Nanobody substitutions against Yersinia Regulator of sigma D

The target, Regulator of sigma D from Yersinia pseudotuberculosis serotype I: MLNRLESLTQRVGGSNELIDQWLHARKELLVSYCTVIGIKPQKEKHTPLNAKTLENFCHNLVDYLSSGHFHIYDRIIKEVEGASSPKMALTAKIHPALKNNTQTIMAFHDRYTNIEIDDDSCTEYQQALSDIGEALDARFKLEDQLIQWAAESWQAAQLADADKKSQVN

The starting nanobody: ELQLVESGGGLVQAGGSLTVSCAASGFTSSYYIQGWSRQAPGKERELVAYISSGGGKIYEDTVKGRFTISRDNAKNTLYLQMNSLKPEDTAMYYCARRDLVDFDEVYWGQGTQVTVSG

A model of the two together, with the target as the first chain:
């Protein structure tokens, strides 16, 4: 997931401030996910930090879904509705999938916010961490289609505006 | 049944302060974005500030450092403290709430007018 985020940022980064803010929020979320699943450069076993790390990840889930990406999504949808029929079909397919995906993510949030993980629940918790990782990956694949399309549309609009300015002079 | 009711708008001199509030009722969703947008005469409605159910806050660049969004969960009331007001802040201020799961559902209040003179 982080490698795909870096590749996407290189292709579309700087093309629009709202996309940049969205991709930054995704990075913060992914870093907190990696911390929860134990991808660490150093292995320290002095204190169980899972509850606080899990709480931070749950907050980042809600913040990611909230941090303006619905406003960015609305803007992308408006541009799609003004475009050809194939792009409208893509949006019609993506929209229900995003709703279902949001329900899955919020179910994880509800279950694991303010919970303490003990030895008896460890297997269920590890499965839930795997499941939320898959839900995030599925979500990012849906979003990346919209982000890539929006970045291409804005690049085309920027070229049209530059052409108009050179003609005025 | 579902209601967003703004209050606290009015006429204020440039450089002054004003707090607007938004009382929400009837909402059952635990996952939402709530915030403020504004519409100046002849302009499109624009986002001012919002807060997620998880507590994350975002401000439009021109209001950063002057406006503060906050929420009182016990009263189910959202606030926007506006300081250092400018004539360009003159607008109808709308409270908005969007469900994160069913994000086609956007609820708007009727708005409260803020007018900054001088």
């Amino acid at each position: 997931m982080l490698n795909r985020l870096e590749s996407l940022t290189q292709r579309v980064g700087g093309s629009n401030e709202l996309i940049d803010q969205w991709l930054h929020a995704r990075k913060e979320l992914l870093v907190s996910y990696c911390t929860v699943i134990g991808i660490k450069p150093q292995k320290e076993k002095h204190t169980p930090l899972n509850a606080k790390t899990l709480e931070n990840f749950c907050h980042n889930l809600v913040d990611y879904l909230s941090s303006g990406h619905f406003h960015i999504y609305d803007r992308i949808i408006k541009e799609v509705e003004g475009a050809s029929s194939p792009k409208m079909a893509l949006t019609a397919k993506i929209h229900p999938a995003l709703k279902n995906n949001t329900q899955t993510i919020m179910a994880f949030h509800d279950r694991y916010t303010n919970i303490e993980i003990d030895d008896d629940s460890c297997t269920e918790y590890q499965q839930a961490l795997s499941d939320i990782g898959e839900a995030l990956d599925a979500r990012f694949k849906l979003e990346d289609q919209l982000i890539q399309w929006a970045a291409e549309s804005w690049q085309a609009a920027q070229l049209a505006d530059a052409d108009k300015k050179s003609q005025v002079n | 049944e579902l209601q967003l009711v703004e209050s606290g708008g009015g006429l204020v001199q440039a450089g002054g302060s004003l707090t607007v509030s938004c009382a929400a009722s009837g909402f059952t969703s635990s996952y939402y974005i709530q915030g403020w947008s504004r519409q100046a005469p002849g302009k499109e409605r624009e986002l001012v500030a919002y807060i997620s159910s998880g507590g994350g806050k975002i401000y439009e660049d021109t209001v950063k450092g002057r406006f503060t969004i906050s929420r009182d969960n016990a009263k189910n009331t959202l606030y926007l403290q506006m300081n250092s007001l400018k004539p360009e802040d003159t607008a109808m201020y709308y409270c908005a709430r969007r469900d994160l799961v069913d994000f086609d559902e956007v609820y708007w209040g009727q708005g409260t007018q803020v007018t900054v003179s001088g």

The site lies on the target's helices. It offers nonpolar and aromatic side chains, including Val62, Leu65, Phe70, Tyr73, Leu98 and Met106, among polar and charged ones such as Asp63, Ser66, His69, Asp74, His95 and Lys99. Residues are numbered sequentially along each chain, without an antibody numbering scheme.

All structures here are models and all binding outcomes are predictions drawn from them, not measurements. Each mutant is compared with the parent sequence, meaning the best design so far. The starting nanobody cannot be placed reliably on the target, so we begin without contacts to reason from.

1. What happens with Y32K, which trades an aromatic ring in the binder's CDR1 for a flexible, positively charged chain? Prediction: The mutant comes out about level with the parent sequence, and Tyr32 stays. Neither version has a dependable placement, so we cannot say what this residue touches.

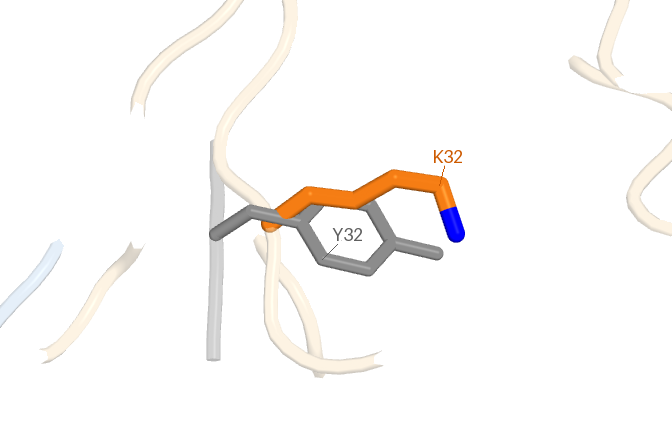
Close-up of Y32K, with the old side chain gray and the new one orange; target residues are blue in close-ups, but none is near enough to be drawn here. In every panel, a dashed line is a polar contact in that particular model; some don't hold up in repeat predictions, and the text doesn't count them.

2. How does D99E fare, keeping a negative charge in CDR3 but extending it by one carbon? Prediction: The substitution is computed to be unfavorable, so Asp99 is kept. Since the charge is unchanged, length or shape may matter, though there is no trustworthy interface to show how.

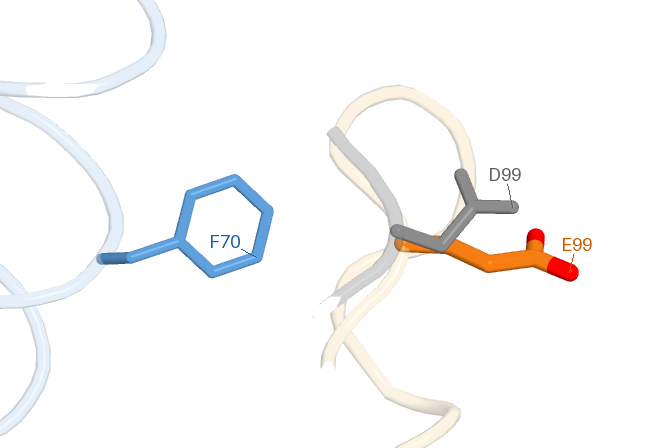
The binder's D99E substitution beside target Phe70.

3. What does V101Q do, putting a longer, polar amide in place of a small, branched CDR3 residue? Prediction: This mutant comes out behind and is dropped. Binder position 101 may prefer something compact and nonpolar, but the docking is too uncertain to supply a cause.

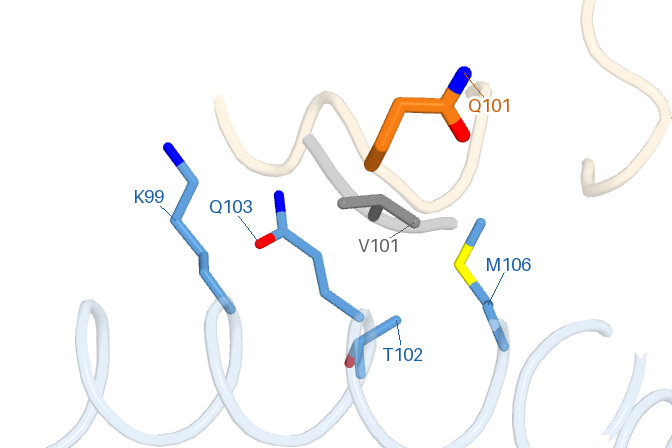
V101Q with target residues Lys99, Thr102, Gln103 and Met106.

4. Suppose CDR1 keeps a hydroxyl but gives up a ring, as in Y31S: what follows? Prediction: The change is computed to be roughly neutral, and the parent sequence retains Tyr31. The ring seems dispensable in this background, where neither design settles into a clear orientation.

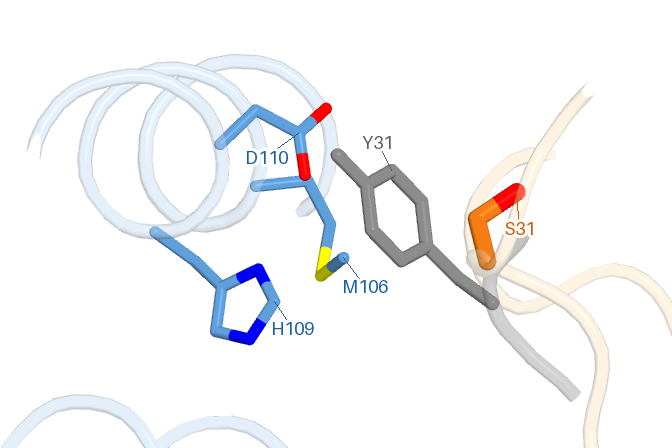
Y31S with target residues Met106, His109 and Asp110.

5. What is the effect of L100Y, which replaces an aliphatic CDR3 side chain with a larger aromatic one? Prediction: Tyrosine comes out behind leucine, which stays. A rigid ring may be harder to accommodate here, although no reliable contacts support that inference.

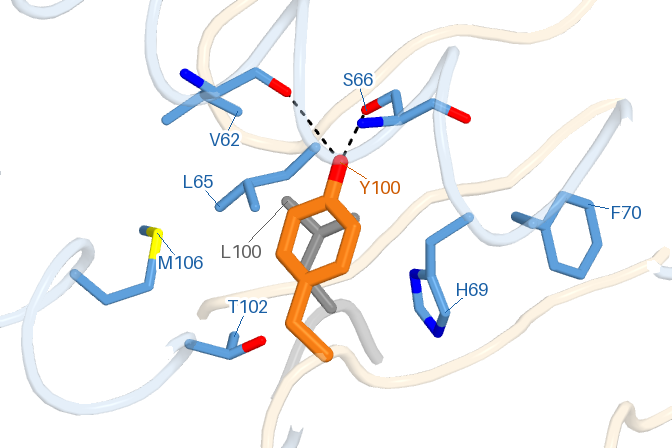
L100Y among target residues including Val62, Leu65, His69 and Met106.

6. And F103T, which exchanges a large hydrophobic ring in CDR3 for a small polar side chain? Prediction: It is computed to be unfavorable, and Phe103 remains. Threonine offers much less nonpolar surface to bury, a plausible cost that these uncertain models cannot confirm.

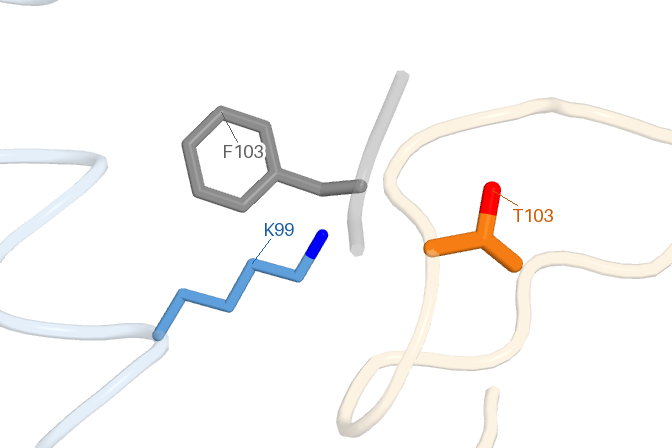
F103T near target Lys99, with the old binder laid onto the new pose.

7. How does the binder respond to I58L, which moves a branch point in CDR2 without changing side-chain size? Prediction: The mutant probably comes out behind, though the result carries some doubt, and Ile58 is kept. With neither complex well defined, the difference goes unexplained.

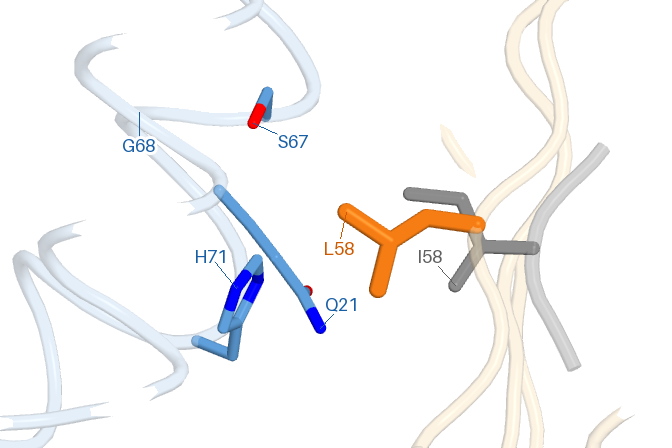
I58L with target residues Gln21, Ser67, Gly68 and His71.

8. What about F103L, which removes the same CDR3 ring as F103T but keeps the position hydrophobic? Prediction: Leucine is computed to be unfavorable, so the parent sequence is unchanged. Contacts remain uncertain, but threonine and leucine together suggest that the size or flat aromatic face of binder Phe103 matters beyond simple hydrophobicity.

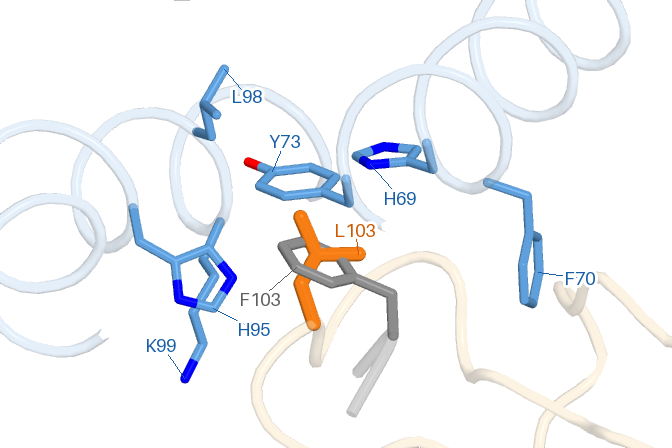
F103L among target residues including His69, Tyr73, His95 and Leu98.

9. What follows from S53I, which swaps a small hydroxyl-bearing residue in CDR2 for a branched hydrocarbon? Prediction: The mutant comes out ahead and becomes the parent sequence. Where the serine version had no dependable placement, this nanobody adopts a defined one. Its Ile53 rests against target Val62 and makes a backbone hydrogen bond to target Ser66. Serine has the same backbone groups, so the likelier source of the gain is the pairing of nonpolar side chains, which may help seat the loop.

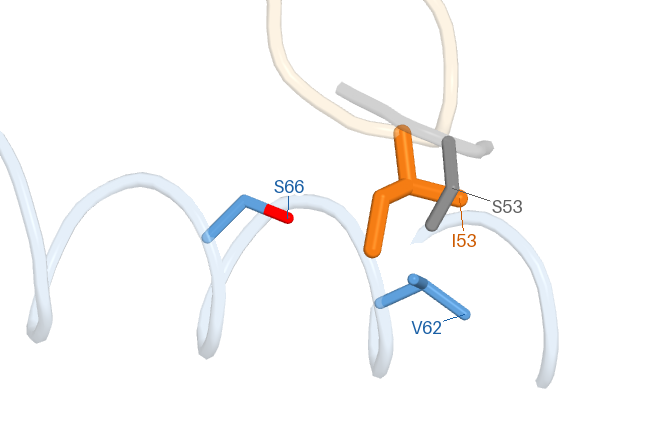
S53I with target residues Val62 and Ser66.

10. What if I53F puts an aromatic ring at that CDR2 position? Prediction: The two come out about even, so Ile53 is carried forward. Phenylalanine keeps both the contact with target Val62 and the backbone hydrogen bond to target Ser66. Elsewhere, binder Tyr50 gains a hydrogen bond to target Ser67, and binder Ile58 and Glu60 meet target Gln21 and Leu18, respectively, without a net benefit. Either hydrophobic side chain appears adequate for this patch.

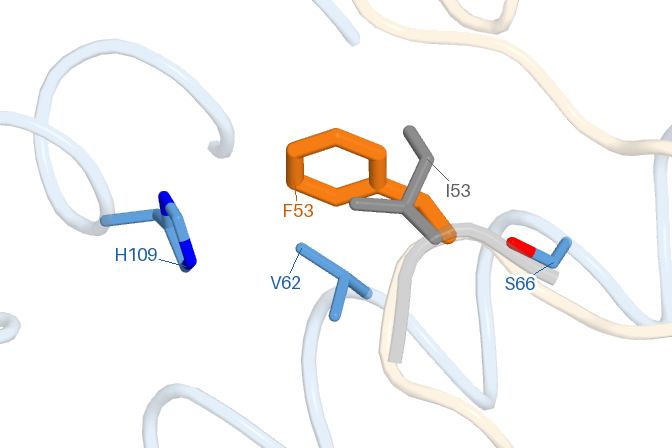
I53F with target residues Val62, Ser66 and His109.

11. How does D104L fare, replacing a CDR3 carboxylate with a nonpolar group of similar shape? Prediction: The substitution is computed to be favorable and joins S53I in the parent sequence. Binder Asp104 makes a hydrogen bond to target His95 and a salt bridge with target Lys99; Leu104 instead lies against target Thr91 and His95. Its neighbors adjust too: binder Asp102 gains a hydrogen bond to target His95 and contact with Lys99, which binder Phe103 no longer touches, while binder Leu100 gains packing against target His69. A carboxylate is costly to strip of water, so leucine may cover this surface more cheaply while the nearby aspartate takes over the polar partners.

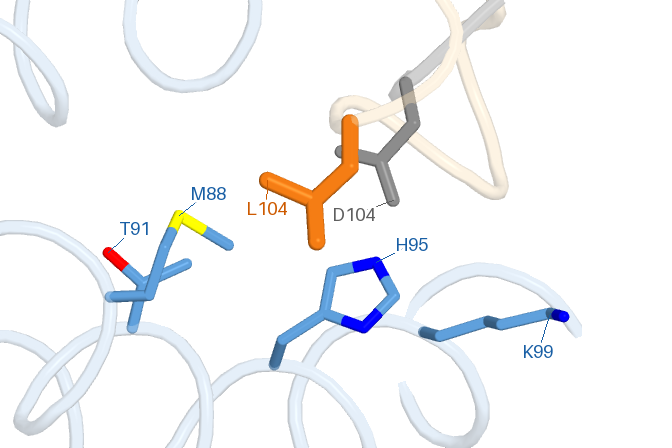
D104L with target residues Met88, Thr91, His95 and Lys99.

12. What does I33Y do, bringing a bulky phenol ring into CDR1? Prediction: This mutant comes out far behind, and Ile33 stays. The isoleucine nestles against target Ser66, His69 and Phe70, whereas tyrosine keeps only Ser66 and Phe70. Binder framework residue Leu47 also leaves target Phe70 and His71 for Leu18, and binder Tyr50 picks up target Gly68. These shifts suggest that the ring is too large for the space and displaces the surrounding binding face.

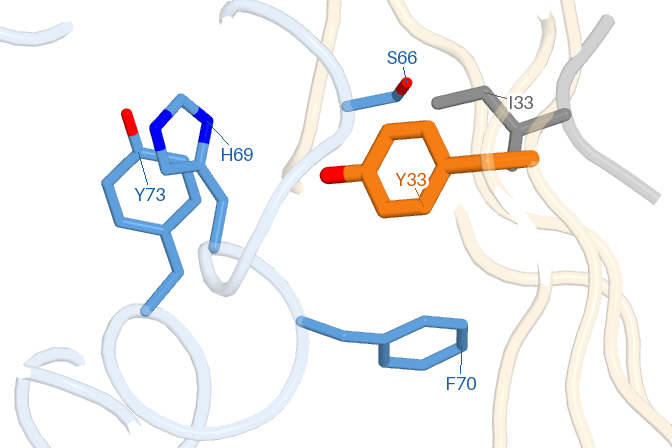
I33Y with target residues Ser66, His69, Phe70 and Tyr73.

13. And I33V, which shortens the same CDR1 side chain by one carbon? Prediction: Valine is computed to be unfavorable and is not kept. It still reaches target Ser66 but loses His69 and Phe70. In the binder's CDR2, Ile53 parts from target Val62, and Gly54 loses its backbone hydrogen bond to target Asp63. Taken with the tyrosine mutant, this points to a narrow size preference that isoleucine meets.

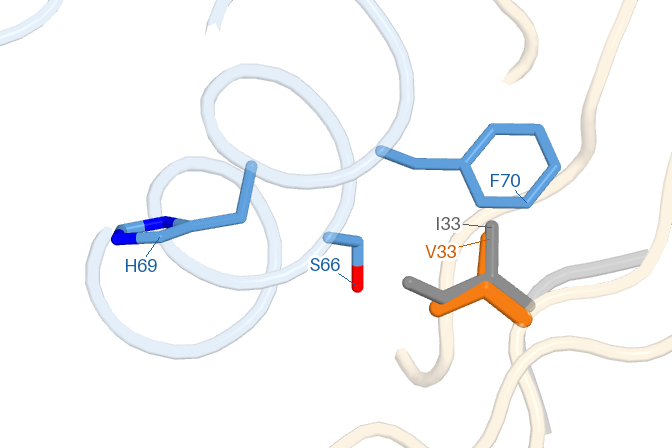
I33V with target residues Ser66, His69 and Phe70.

14. What happens with L100Q, which gives CDR3 a flexible, amide-tipped chain in place of leucine? Prediction: Little changes overall, and Leu100 stays in the parent sequence. Leucine touches target Leu65, His69 and Met106. Glutamine retains the Met106 contact and the backbone hydrogen bond to His69, and adds a hydrogen bond to target Ser66. That bond, along with new contacts such as binder Ala96 against target Phe70, may offset the lost packing and the lost backbone bond from binder Ile53 to target Ser66.

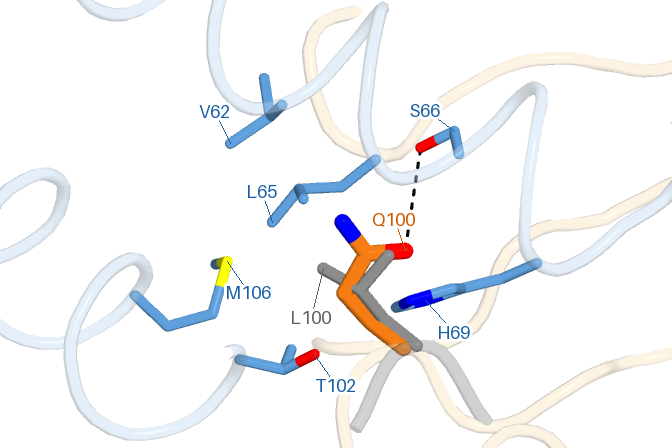
L100Q among target residues including Leu65, Ser66, His69 and Met106.

15. What is the effect of I53S, which returns CDR2 to serine now that the binder carries Leu104? Prediction: The reversal is computed to be strongly unfavorable, so Ile53 remains. Serine only grazes target Val62 and Ser66, where isoleucine provides packing and a backbone hydrogen bond. Binder Leu47 and Tyr50 also lose target His71, and binder Tyr31 shifts from target Asp110 to His109. A substantial hydrophobic residue at binder position 53 seems to hold the wider interface in register.

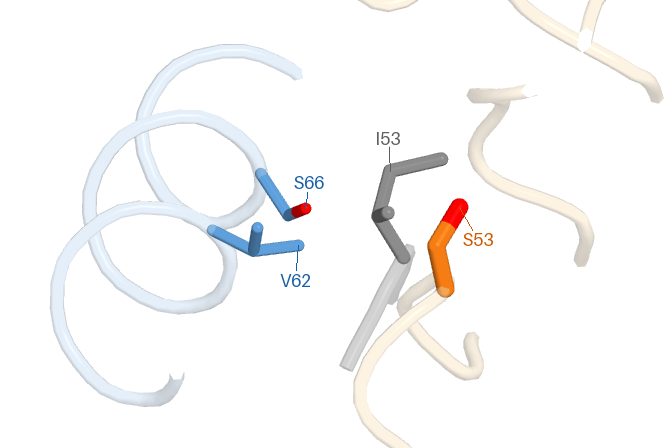
I53S with target residues Val62 and Ser66.

16. Suppose G54R adds a long, positively charged side chain to CDR2: what follows? Prediction: Arginine comes out behind, and Gly54 is retained. Glycine makes backbone hydrogen bonds to target His59 and Asp63. Arginine hydrogen-bonds to His59 and leans on His59 and Val62 of the target, but the bond to Asp63 disappears, as does the packing of binder Ser52 against that aspartate. Glycine may permit a close approach or a loop shape that a large side chain disturbs.

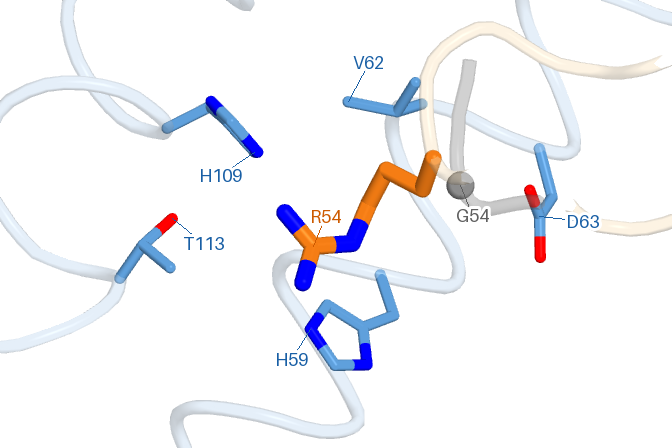
G54R among target residues including His59, Val62 and Asp63.

17. How about G54K, which places a slimmer positive side chain at the same spot? Prediction: Lysine is computed to be unfavorable, leaving the parent sequence as it is. It lies along target His59, Val62 and Asp63, but glycine's backbone hydrogen bonds are gone and no salt bridge replaces them. Binder Leu47 and Tyr50 also lose target Phe70. As with arginine, a nearby acid does not seem to repay the added bulk.

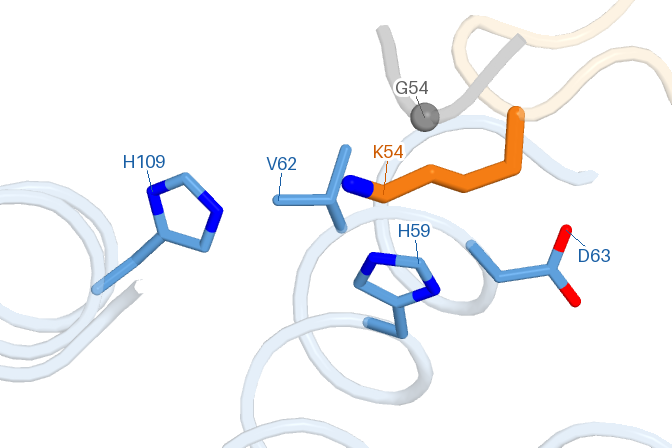
G54K with target residues His59, Val62, Asp63 and His109.

18. What does L100M do, exchanging the branched CDR3 leucine for an unbranched thioether? Prediction: Methionine comes out ahead and enters the parent sequence. It keeps the contacts with target Leu65 and Met106 and the backbone hydrogen bond to His69, while its packing shifts from target His69 to Val62. Binder Gly54 loses its backbone bond to target Asp63, so that bond is apparently dispensable here. Flexible, nonpolar reach may explain the gain, since polar glutamine only draws level and rigid tyrosine falls behind in the starting background.

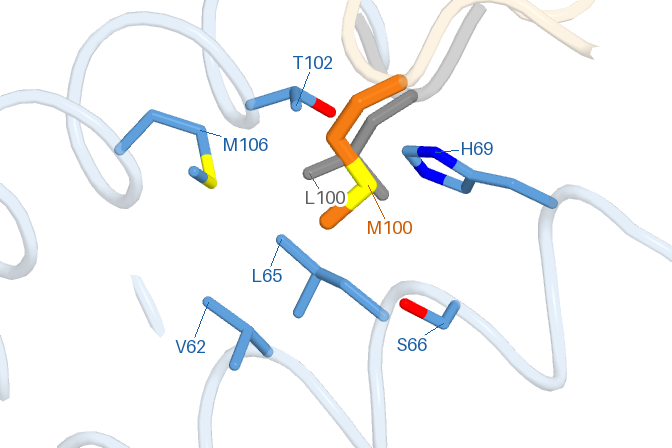
L100M among target residues including Val62, Leu65, His69 and Met106.

The best design overall combines S53I, L100M and D104L. It comes out far ahead of the starting nanobody in the prediction, and its interface is modeled with confidence.

Its sequence: ELQLVESGGGLVQAGGSLTVSCAASGFTSSYYIQGWSRQAPGKERELVAYISIGGGKIYEDTVKGRFTISRDNAKNTLYLQMNSLKPEDTAMYYCARRDMVDFLEVYWGQGTQVTVSG

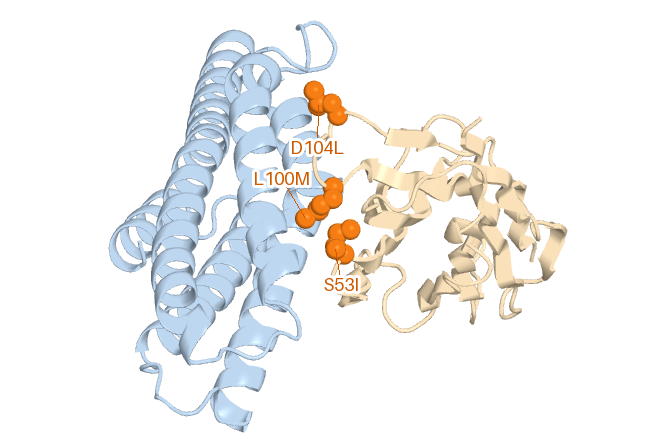
The whole final complex, with the target pale blue, the binder pale orange and the side chains that differ from the start as orange spheres.

What, then, does this target want from a binder? The predictions favor well-fitted hydrophobic side chains across its helices. Binder position 53 calls for isoleucine or phenylalanine against target Val62, and position 100 does best with methionine reaching target Val62, Leu65 and Met106. At binder position 104, leucine is preferred to aspartate beside target Thr91 and His95. Binder Ile33 suits the space by target Ser66 and Phe70, binder Val101 sits against target Lys99, Thr102 and Gln103, and the ring of binder Phe103 meets target His69, Tyr73, His95 and Leu98.

In the final model, binder Leu47, Tyr50, Ala96 and Arg98 also gather around target Phe70. Salt bridges join binder Glu44, Arg98 and Asp102 to target Lys78, Asp74 and Lys99, respectively. No mutant tests these binder residues, so their individual worth is unknown.

The predictions disfavor serine at binder position 53, tyrosine or valine at 33, long positive side chains in place of Gly54 and, in the starting background, glutamate at 99, tyrosine at 100, glutamine at 101 or loss of the ring at 103. They favor keeping glycine where CDR2 runs close to the target, and matching the size and shape of each nonpolar side chain to the patch it covers.